# Fitting an antibody to the strands of YqfC

A surface built from β-strands poses a mixed chemical problem. Exposed backbone groups need hydrogen-bond partners, hydrophobic side chains need cover, and the charges between them are costly to bury. The antibody Fv described here faced such a site on sporulation protein YqfC from Thermoactinomycetaceae. Every structure and every verdict on binding came from computed predictions of the interface, not from measurement.

Target sequence: MRKIGDHLKKTASNWLDIPQDVATNVPRVMITGSHRVHVVNHLGVVRFRDTEIRIKTVKETLFITGKGLTIQAIHSEELWVEGEIAEVKFGE

Starting antibody: VH: QVQLVQSGAEVKKPGSSVKVSCKASGGSVIKLPLHWVRQAPGQGLEYLGYILMAIEYANYNEKFKGRVTITADKSTSTAYMELSSLRSEDTAVYYCARLDISSYFNDPDYWGQGTMVTVSS VL: DVVMTQSPLSLPVTLGQPASISCRSSQSVDPSSGLTTLYWFQQRPGQSPRRLIYKISNRDSGVPDRFSGSGSGTDFTLKISRVEAEDVGVYYCMQRHLSNLTFGQGTKLEIK

Modelled complex:
């Protein structure tokens, strides 16, 4: 049964966006191990393949390369990539 | 909460195509992958692929690549699965499902009611 | 290609007795990343599937505590401590590996 413990479980559907005033237009990238990338303040996905994801930001394109890449959740300003991550870089 | 409502049963001839719709209500379903699974009569579950409706990106089980096409219309929160060159072994109930398979989240699953597709001469 | 093998495929059980369903994967589950993990689903007669267990051993909301999942490597088990009439149905394991999902053949649980 899910009772009190439901308040402590993380769900993508109930996950709140990062507050607007924390980092208003600077992209923030959190990499966990070599398997997860959490991106905040993105301006959208411009290319998505299982070996490469390109994400638009205010100044640069964020490139995530690897194998078996998926987007497990996407909100207006946040997205979560999972897979075997090889490279995360900014470029043109 | 999330609800997934699928289109009605279909009877098709071999060699034709079928397109099954899955209308989602609840905003969170657009933000997460929507998966397609089928089940032939008296048989087990078989995975077809998914779509990330927010960016209209689909990925396919390699077994079905080339015959299955998964699409979406974000404006109506509706996903579509089209299977071409139908054969008798494609007779099955086709399900859409919001499944959380992430390494981080634990969202509950939601399933459509299923769409029976019968392929017969 | 991942192959998921369930046993038994048919499981007649007396009400109130325990049941155990085995699932073996051709590809080992690496718990350190979560990119490869295992789920259990229940499909009652005439219904859509529903998830019972996520990430090997976690019960979904509303799943009775008589259900438990365990295992590691290639070998996984779903146990029902005391089978009730509502438990009739087909049980599937499913492995996630990256973007690929693979179901076992299913185990039909019946009351004898």
């Amino acid at each position: 049964m899910r009772k009190i413990g439901d308040h402590l479980k993380k769900t993508a559907s109930n996950w709140l966006d990062i507050p607007q005033d924390v980092a208003t237009n600077v992209p923030r990238v959190m990499i966990t191990g070599s398997h997860r990338v959490h991106v905040v303040n993105h301006l959208g996905v411009v290319r998505f393949r299982d070996t490469e994801i390109r994400i638009k930001t205010v100044k640069e394109t964020l490139f995530i390369t690897g194998k078996g890449l998926t987007i497990q959740a996407i909100h207006s300003e946040e997205l979560w990539v999972e897979g075997e991550i090889a490279e995360v870089k900014f470029g043109e | 909460q999330v609800q997934l409502v699928q289109s009605g049963a279909e009877v098709k001839k071999p060699g034709s195509s079928v397109k099954v719709s899955c209308k989602a209500s609840g905003g969170s379903v657009i933000k997460l992958p929507l998966h397609w699974v089928r089940q032939a009569p008296g048989q087990g579950l078989e995975y077809l692929g998914y779509i990330l409706m927010a960016i209209e990106y689909a990925n396919y089980n390699e077994k079905f690549k080339g015959r299955v096409t998964i699409t979406a219309d974000k404006s109506t929160s509706t996903a579509y699965m089209e299977l071409s060159s139908l054969r008798s072994e494609d007779t099955a109930v086709y399900y859409c499902a919001r499944l959380d398979i992430s390494s981080y989240f634990n969202d509950p699953d939601y399933w459509g009611q299923g769409t029976m597709v019968t392929v017969s001469s | 290609d991942v192959v998921m093998t369930q046993s038994p495929l048919s499981l007649p059980v007396t009400l109130g007795q325990p049941a155990s369903i085995s699932c073996r994967s051709s590809q080992s589950v690496d718990p350190s990343s979560g990119l490869t993990t295992l789920y259990w689903f229940q499909q009652r007669p005439g219904q859509s599937p529903r998830r019972l267990i996520y990430k090997i051993s976690n019960r979904d909301s509303g799943v009775p505590d008589r259900f438990s999942g365990s295992g590691s490597g290639t070998d996984f088990t779903l146990k029902i401590s005391r089978v009730e009439a509502e438990d009739v149905g087909v049980y599937y394991c499913m492995q996630r590996h990256l973007s690929n999902l693979t179901f076992g053949q299913g185990t039909k649980l019946e009351i004898k």

Numbering runs sequentially along each chain rather than following an antibody scheme. Antibody residues are marked heavy or light, and all others belong to the target.

## Heavy CDR3 and the light-chain loops

Heavy F105S removed a CDR3 ring that lay against target Lys10, Thr11, Ala12, Trp15, Ala73 and Trp80. The predicted stability of the complex stayed about the same as for the starting design. Serine found no lasting partner, and heavy Asn106 lost its backbone hydrogen bond with Lys10. The contacts did not explain why these losses were tolerated.

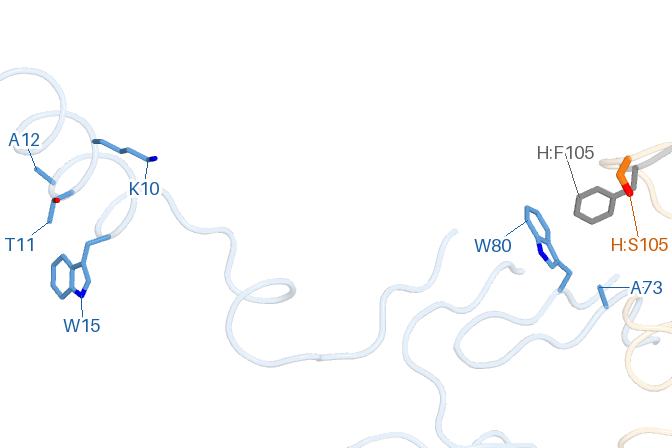
Heavy F105S, with the old side chain in gray, the new one in orange, and target residues including Trp15, Ala73 and Trp80 in blue. In every panel, a dashed line is a polar contact in that particular model; the text goes by what most predictions agree on, which may be fewer bonds.

Light S61W replaced a CDR2 serine that had no persistent contact with the target. It was predicted neither to stabilize nor to destabilize the complex. Tryptophan also failed to engage the target, which probably explained the indifference.

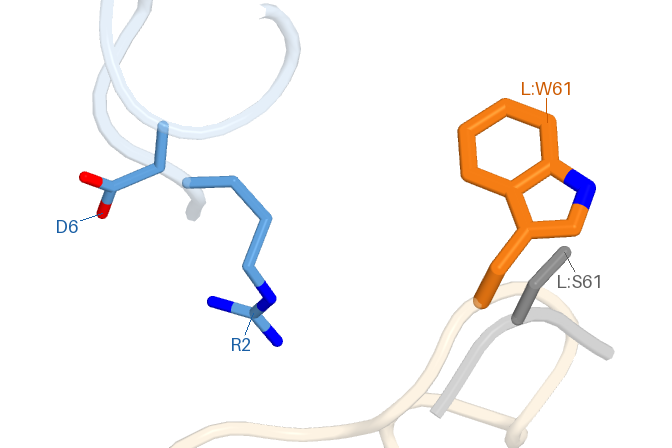
Light S61W, with target Arg2 and Asp6.

Light L35R changed a CDR1 leucine resting on His35, Glu82 and Gly83. Modelled stability was essentially unchanged. Arginine hydrogen-bonded to Ser34 and formed a salt bridge with Glu84, perhaps an even trade of nonpolar packing for polar bonds.

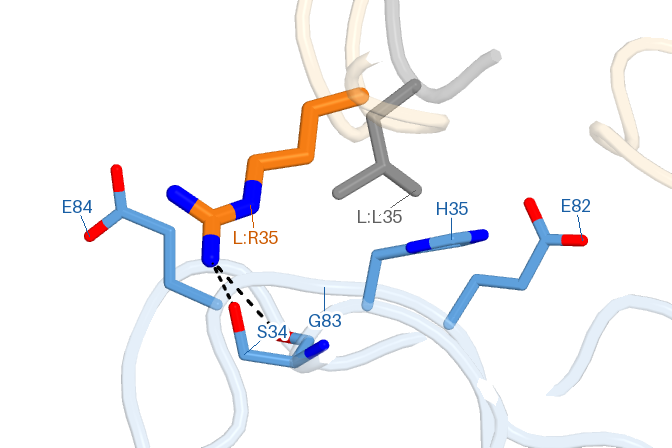
Light L35R, with target Ser34, His35, Glu82, Gly83 and Glu84.

Light L98R replaced a CDR3 leucine that touched Gly68. The computed effect was neutral. This arginine also paired with Glu84, while several heavy-chain contacts with Lys10 and Ala12 disappeared. The salt bridge may only have repaid the cost of stripping water from its charges.

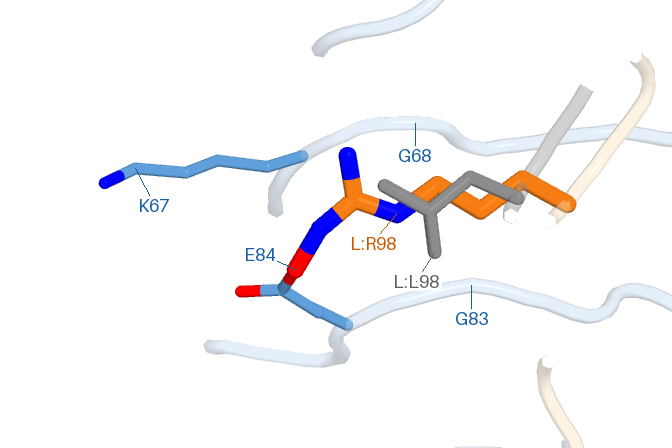
Light L98R, with target Lys67, Gly68, Gly83 and Glu84.

Light S61Y put tyrosine in place of the unengaged CDR2 serine. The complex was predicted to be about as stable as before. Like tryptophan, tyrosine made no lasting contact, suggesting that this position lay outside the working interface.

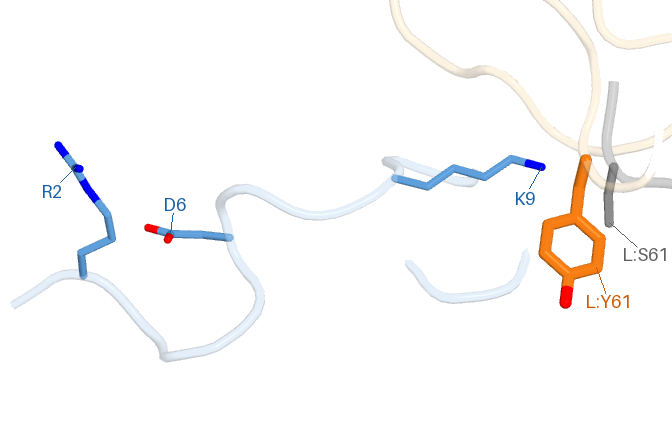
Light S61Y, with target Arg2, Asp6 and Lys9.

Light L98Y exchanged the leucine on Gly68 for tyrosine. The mutation was predicted to stabilize the complex greatly, and this variant became the best design so far. Tyrosine kept the Gly68 contact while lying against Glu84 and hydrogen-bonding to it. Elsewhere, heavy Tyr104 gained hydrogen bonds to the backbone of Val37 and Val81, although heavy Ser103 lost its bond to Arg36. A rigid ring with a polar tip plausibly served Gly68 and Glu84 together, whereas leucine and arginine each reached only one.

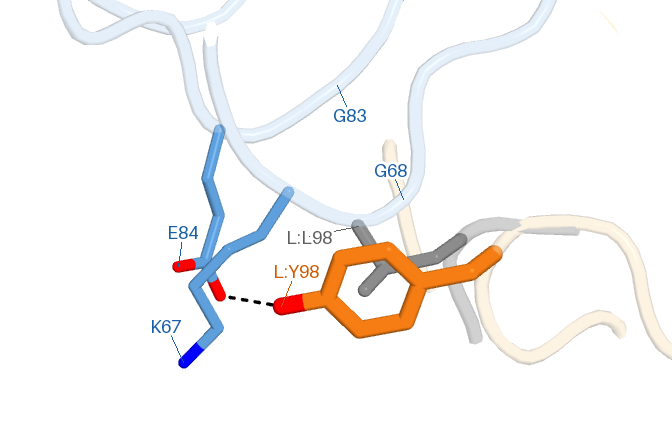
Light L98Y, with target Lys67, Gly68, Gly83 and Glu84.

## Around target Ile74, His35 and Gln72

Heavy K31N shortened a CDR1 lysine that touched His75 and shared a backbone-to-backbone hydrogen bond with Ile74. The prediction was a more stable complex, so the mutation joined light L98Y in the best design so far. Asparagine preserved those contacts, packed against Ile74 and offered its side chain to the Ile74 backbone as well. A compact, uncharged residue may have suited this strand edge better than a long cation.

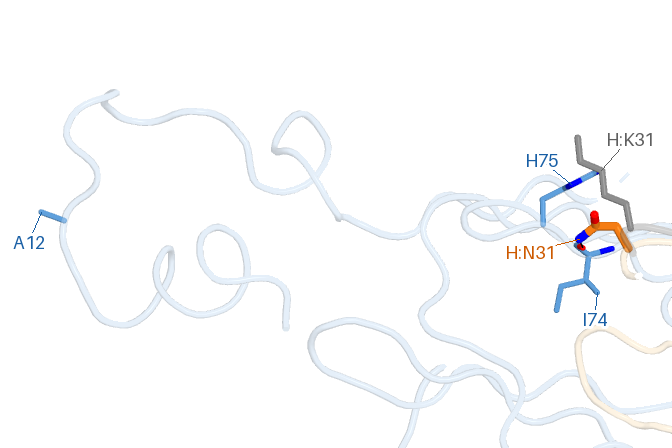
Heavy K31N, with target Ala12, Ile74 and His75.

Light S33Q lengthened a CDR1 serine that leaned on His35. Predicted stability hardly moved. Glutamine added a hydrogen bond to the histidine, but restraining a flexible side chain may have cancelled the benefit.

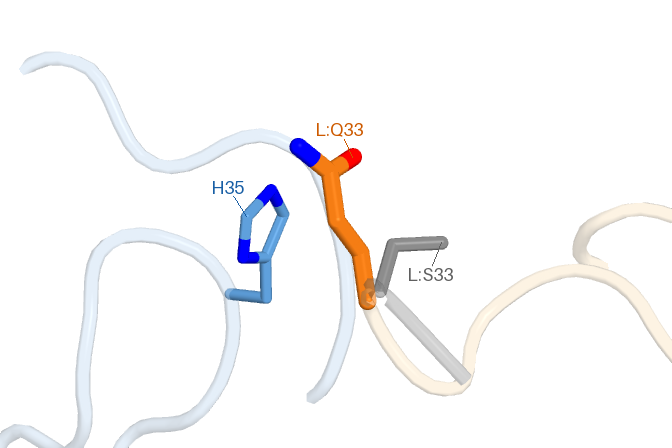
Light S33Q beside target His35, with the previous antibody superimposed on the new pose.

Heavy S102P placed proline where a CDR3 serine met Gln72. It was predicted to destabilize the complex severely and was dropped. The variant could not be positioned reliably on the target, so its contacts were unknown. Proline restricts the backbone and lacks an amide hydrogen, and either feature might have distorted the loop.

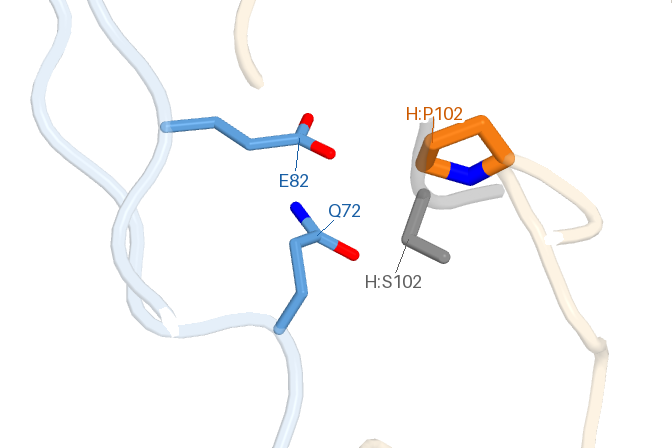
Heavy S102P, with the variant superimposed on the earlier design's pose beside target Gln72 and Glu82.

## The acidic patch at target Glu82 and Glu84

Light Y98P removed the tyrosine that packed against Glu84 and hydrogen-bonded to it. Destabilization was predicted, and tyrosine stayed. Proline touched only Gly68, and new heavy-chain contacts with Lys3 and Ile4 apparently did not compensate. This supported the idea that the ring and hydroxyl beside Glu84 mattered.

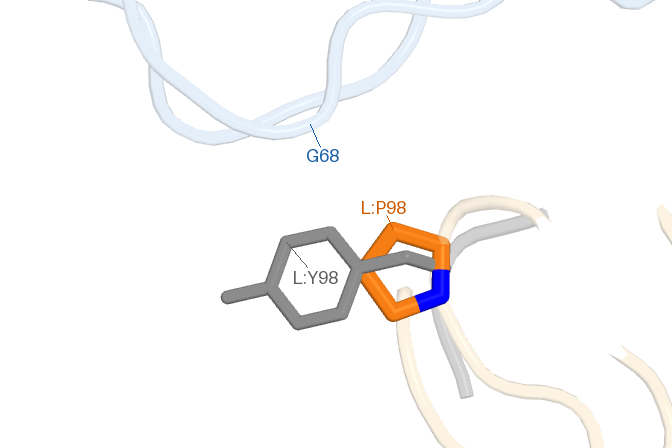
Light Y98P beside target Gly68, with the previous antibody superimposed on the new pose.

Heavy S103N enlarged a CDR3 serine that hydrogen-bonded to Glu82 through both backbone and side chain. The complex was predicted to lose stability, so serine was retained. Asparagine held no lasting contact. Heavy Ser102 switched from Gln72 to Glu82, and heavy Asn31 lost some of its hold on Ile74 and His75. The larger amide probably did not fit the serine's niche.

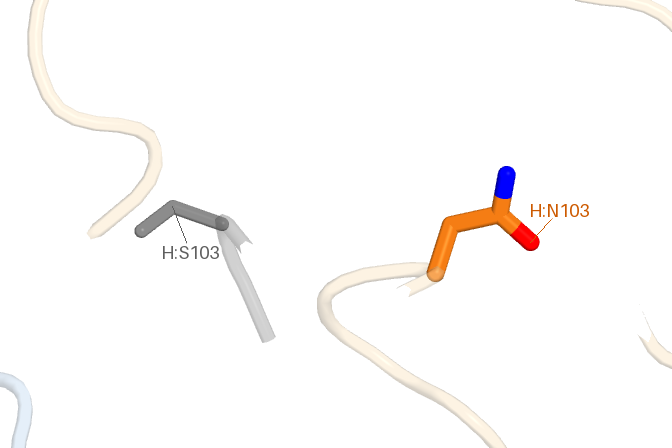
Heavy S103N, with the previous antibody superimposed on the new pose and no target residue near enough to draw.

## Heavy CDR1 and CDR3 along the strands

Heavy L32R replaced a CDR1 leucine that only grazed Gln72 and Ala73. This mutation was predicted to stabilize the complex and was carried forward. Arginine hydrogen-bonded to the Gln72 backbone and settled against Ala73, which heavy Phe105 now touched too. Its reach and hydrogen-bond donors likely turned a marginal contact into a specific one.

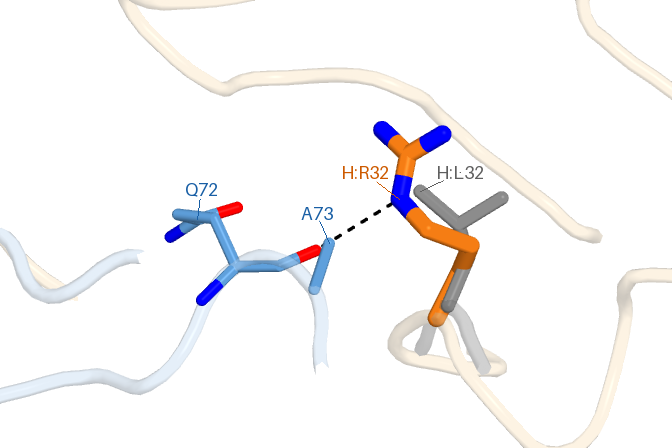
Heavy L32R, with target Gln72 and Ala73.

Heavy N31R altered the asparagine that lay against Ile74 and His75 and paired with the Ile74 backbone. The modelled complex was destabilized, and asparagine remained. Arginine made the same contacts, and light Ser33 even gained a backbone hydrogen bond to His35, so contacts did not explain the loss. Together with the lysine result, it suggested that long, positive side chains were disfavored here.

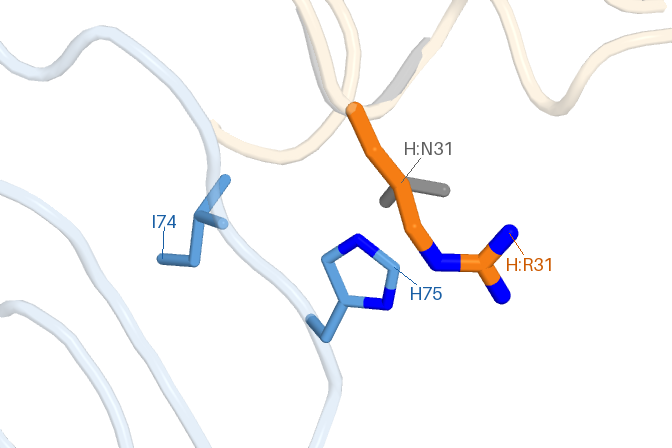
Heavy N31R, with target Ile74 and His75.

Heavy Y104I replaced a CDR3 tyrosine that contacted Arg36, Trp80, Val81 and Glu82 and hydrogen-bonded to the backbone of Val37 and Val81. Computed stability was about level, leaving the best design so far unchanged. Isoleucine lost those bonds but still covered Arg36, Trp80 and Glu82, while heavy Ser103 gained hydrogen bonds to Arg36. Retained packing and the neighbor's new bonds may have made up the difference.

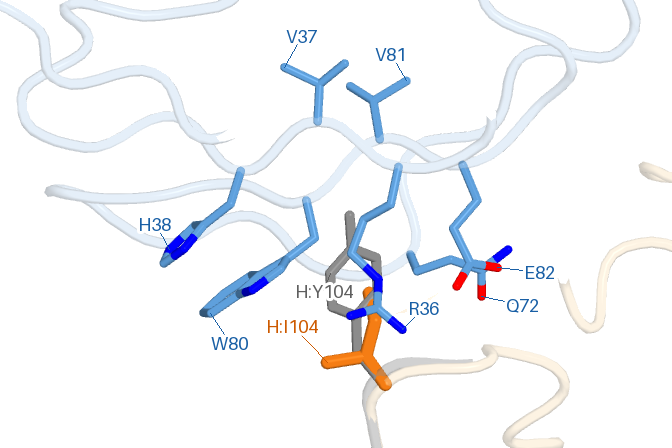
Heavy Y104I, with target residues including Arg36, Val37, Trp80, Val81 and Glu82.

Heavy N31P substituted proline for the asparagine beside Ile74 and His75. No appreciable change in stability was predicted, and the mutation was not kept. Proline still touched His75 and preserved the backbone bond with Ile74, presumably through its carbonyl. Asparagine's advantage over lysine and arginine therefore seemed to lie in being compact and neutral more than in its amide.

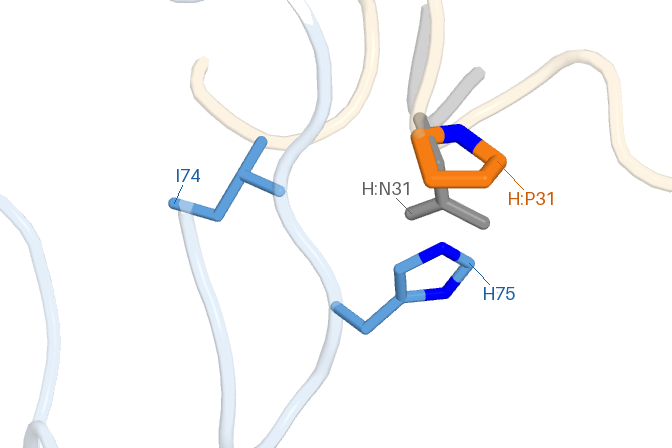
Heavy N31P, with target Ile74 and His75.

## The whole interface

The best design overall combined light L98Y, heavy K31N and heavy L32R. Its interface was modelled with confidence, and the complex was predicted to be far more stable than the starting one.

Final antibody: VH: QVQLVQSGAEVKKPGSSVKVSCKASGGSVINRPLHWVRQAPGQGLEYLGYILMAIEYANYNEKFKGRVTITADKSTSTAYMELSSLRSEDTAVYYCARLDISSYFNDPDYWGQGTMVTVSS VL: DVVMTQSPLSLPVTLGQPASISCRSSQSVDPSSGLTTLYWFQQRPGQSPRRLIYKISNRDSGVPDRFSGSGSGTDFTLKISRVEAEDVGVYYCMQRHYSNLTFGQGTKLEIK

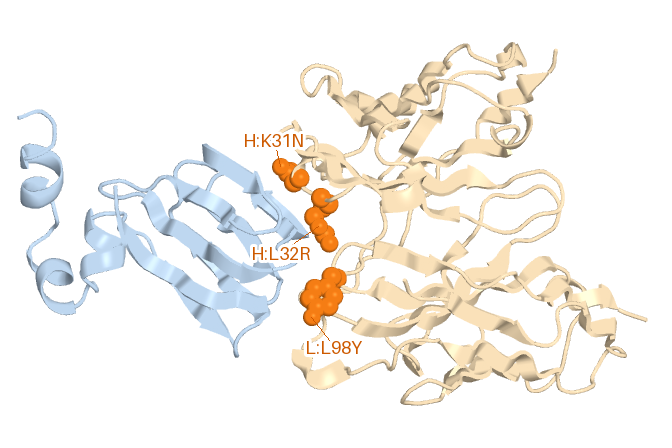
The final complex, with the target in pale blue, the antibody in pale orange and the side chains that differ from the start as orange spheres.

Along the target strand from Gln72 to His75, the predictions favored hydrogen bonds to the backbone, with a compact, uncharged residue at heavy 31 and arginine at heavy 32. At the acidic patch they favored tyrosine at light 98 against Glu84 and a small serine at heavy 103 on Glu82. Light Arg96 formed a salt bridge with Glu82, and heavy Leu52, heavy Ile55 and heavy Tyr57 together covered Val45, Phe48, Ile71 and Ile74, although no variant tested their importance.

Heavy 104, heavy 105, light 33, light 35 and light 61 tolerated the substitutions tried, and extra salt bridges to Glu84 brought no predicted gain. The predictions argued against long cations at heavy 31, proline at heavy 102 or light 98, and the bulkier asparagine at heavy 103.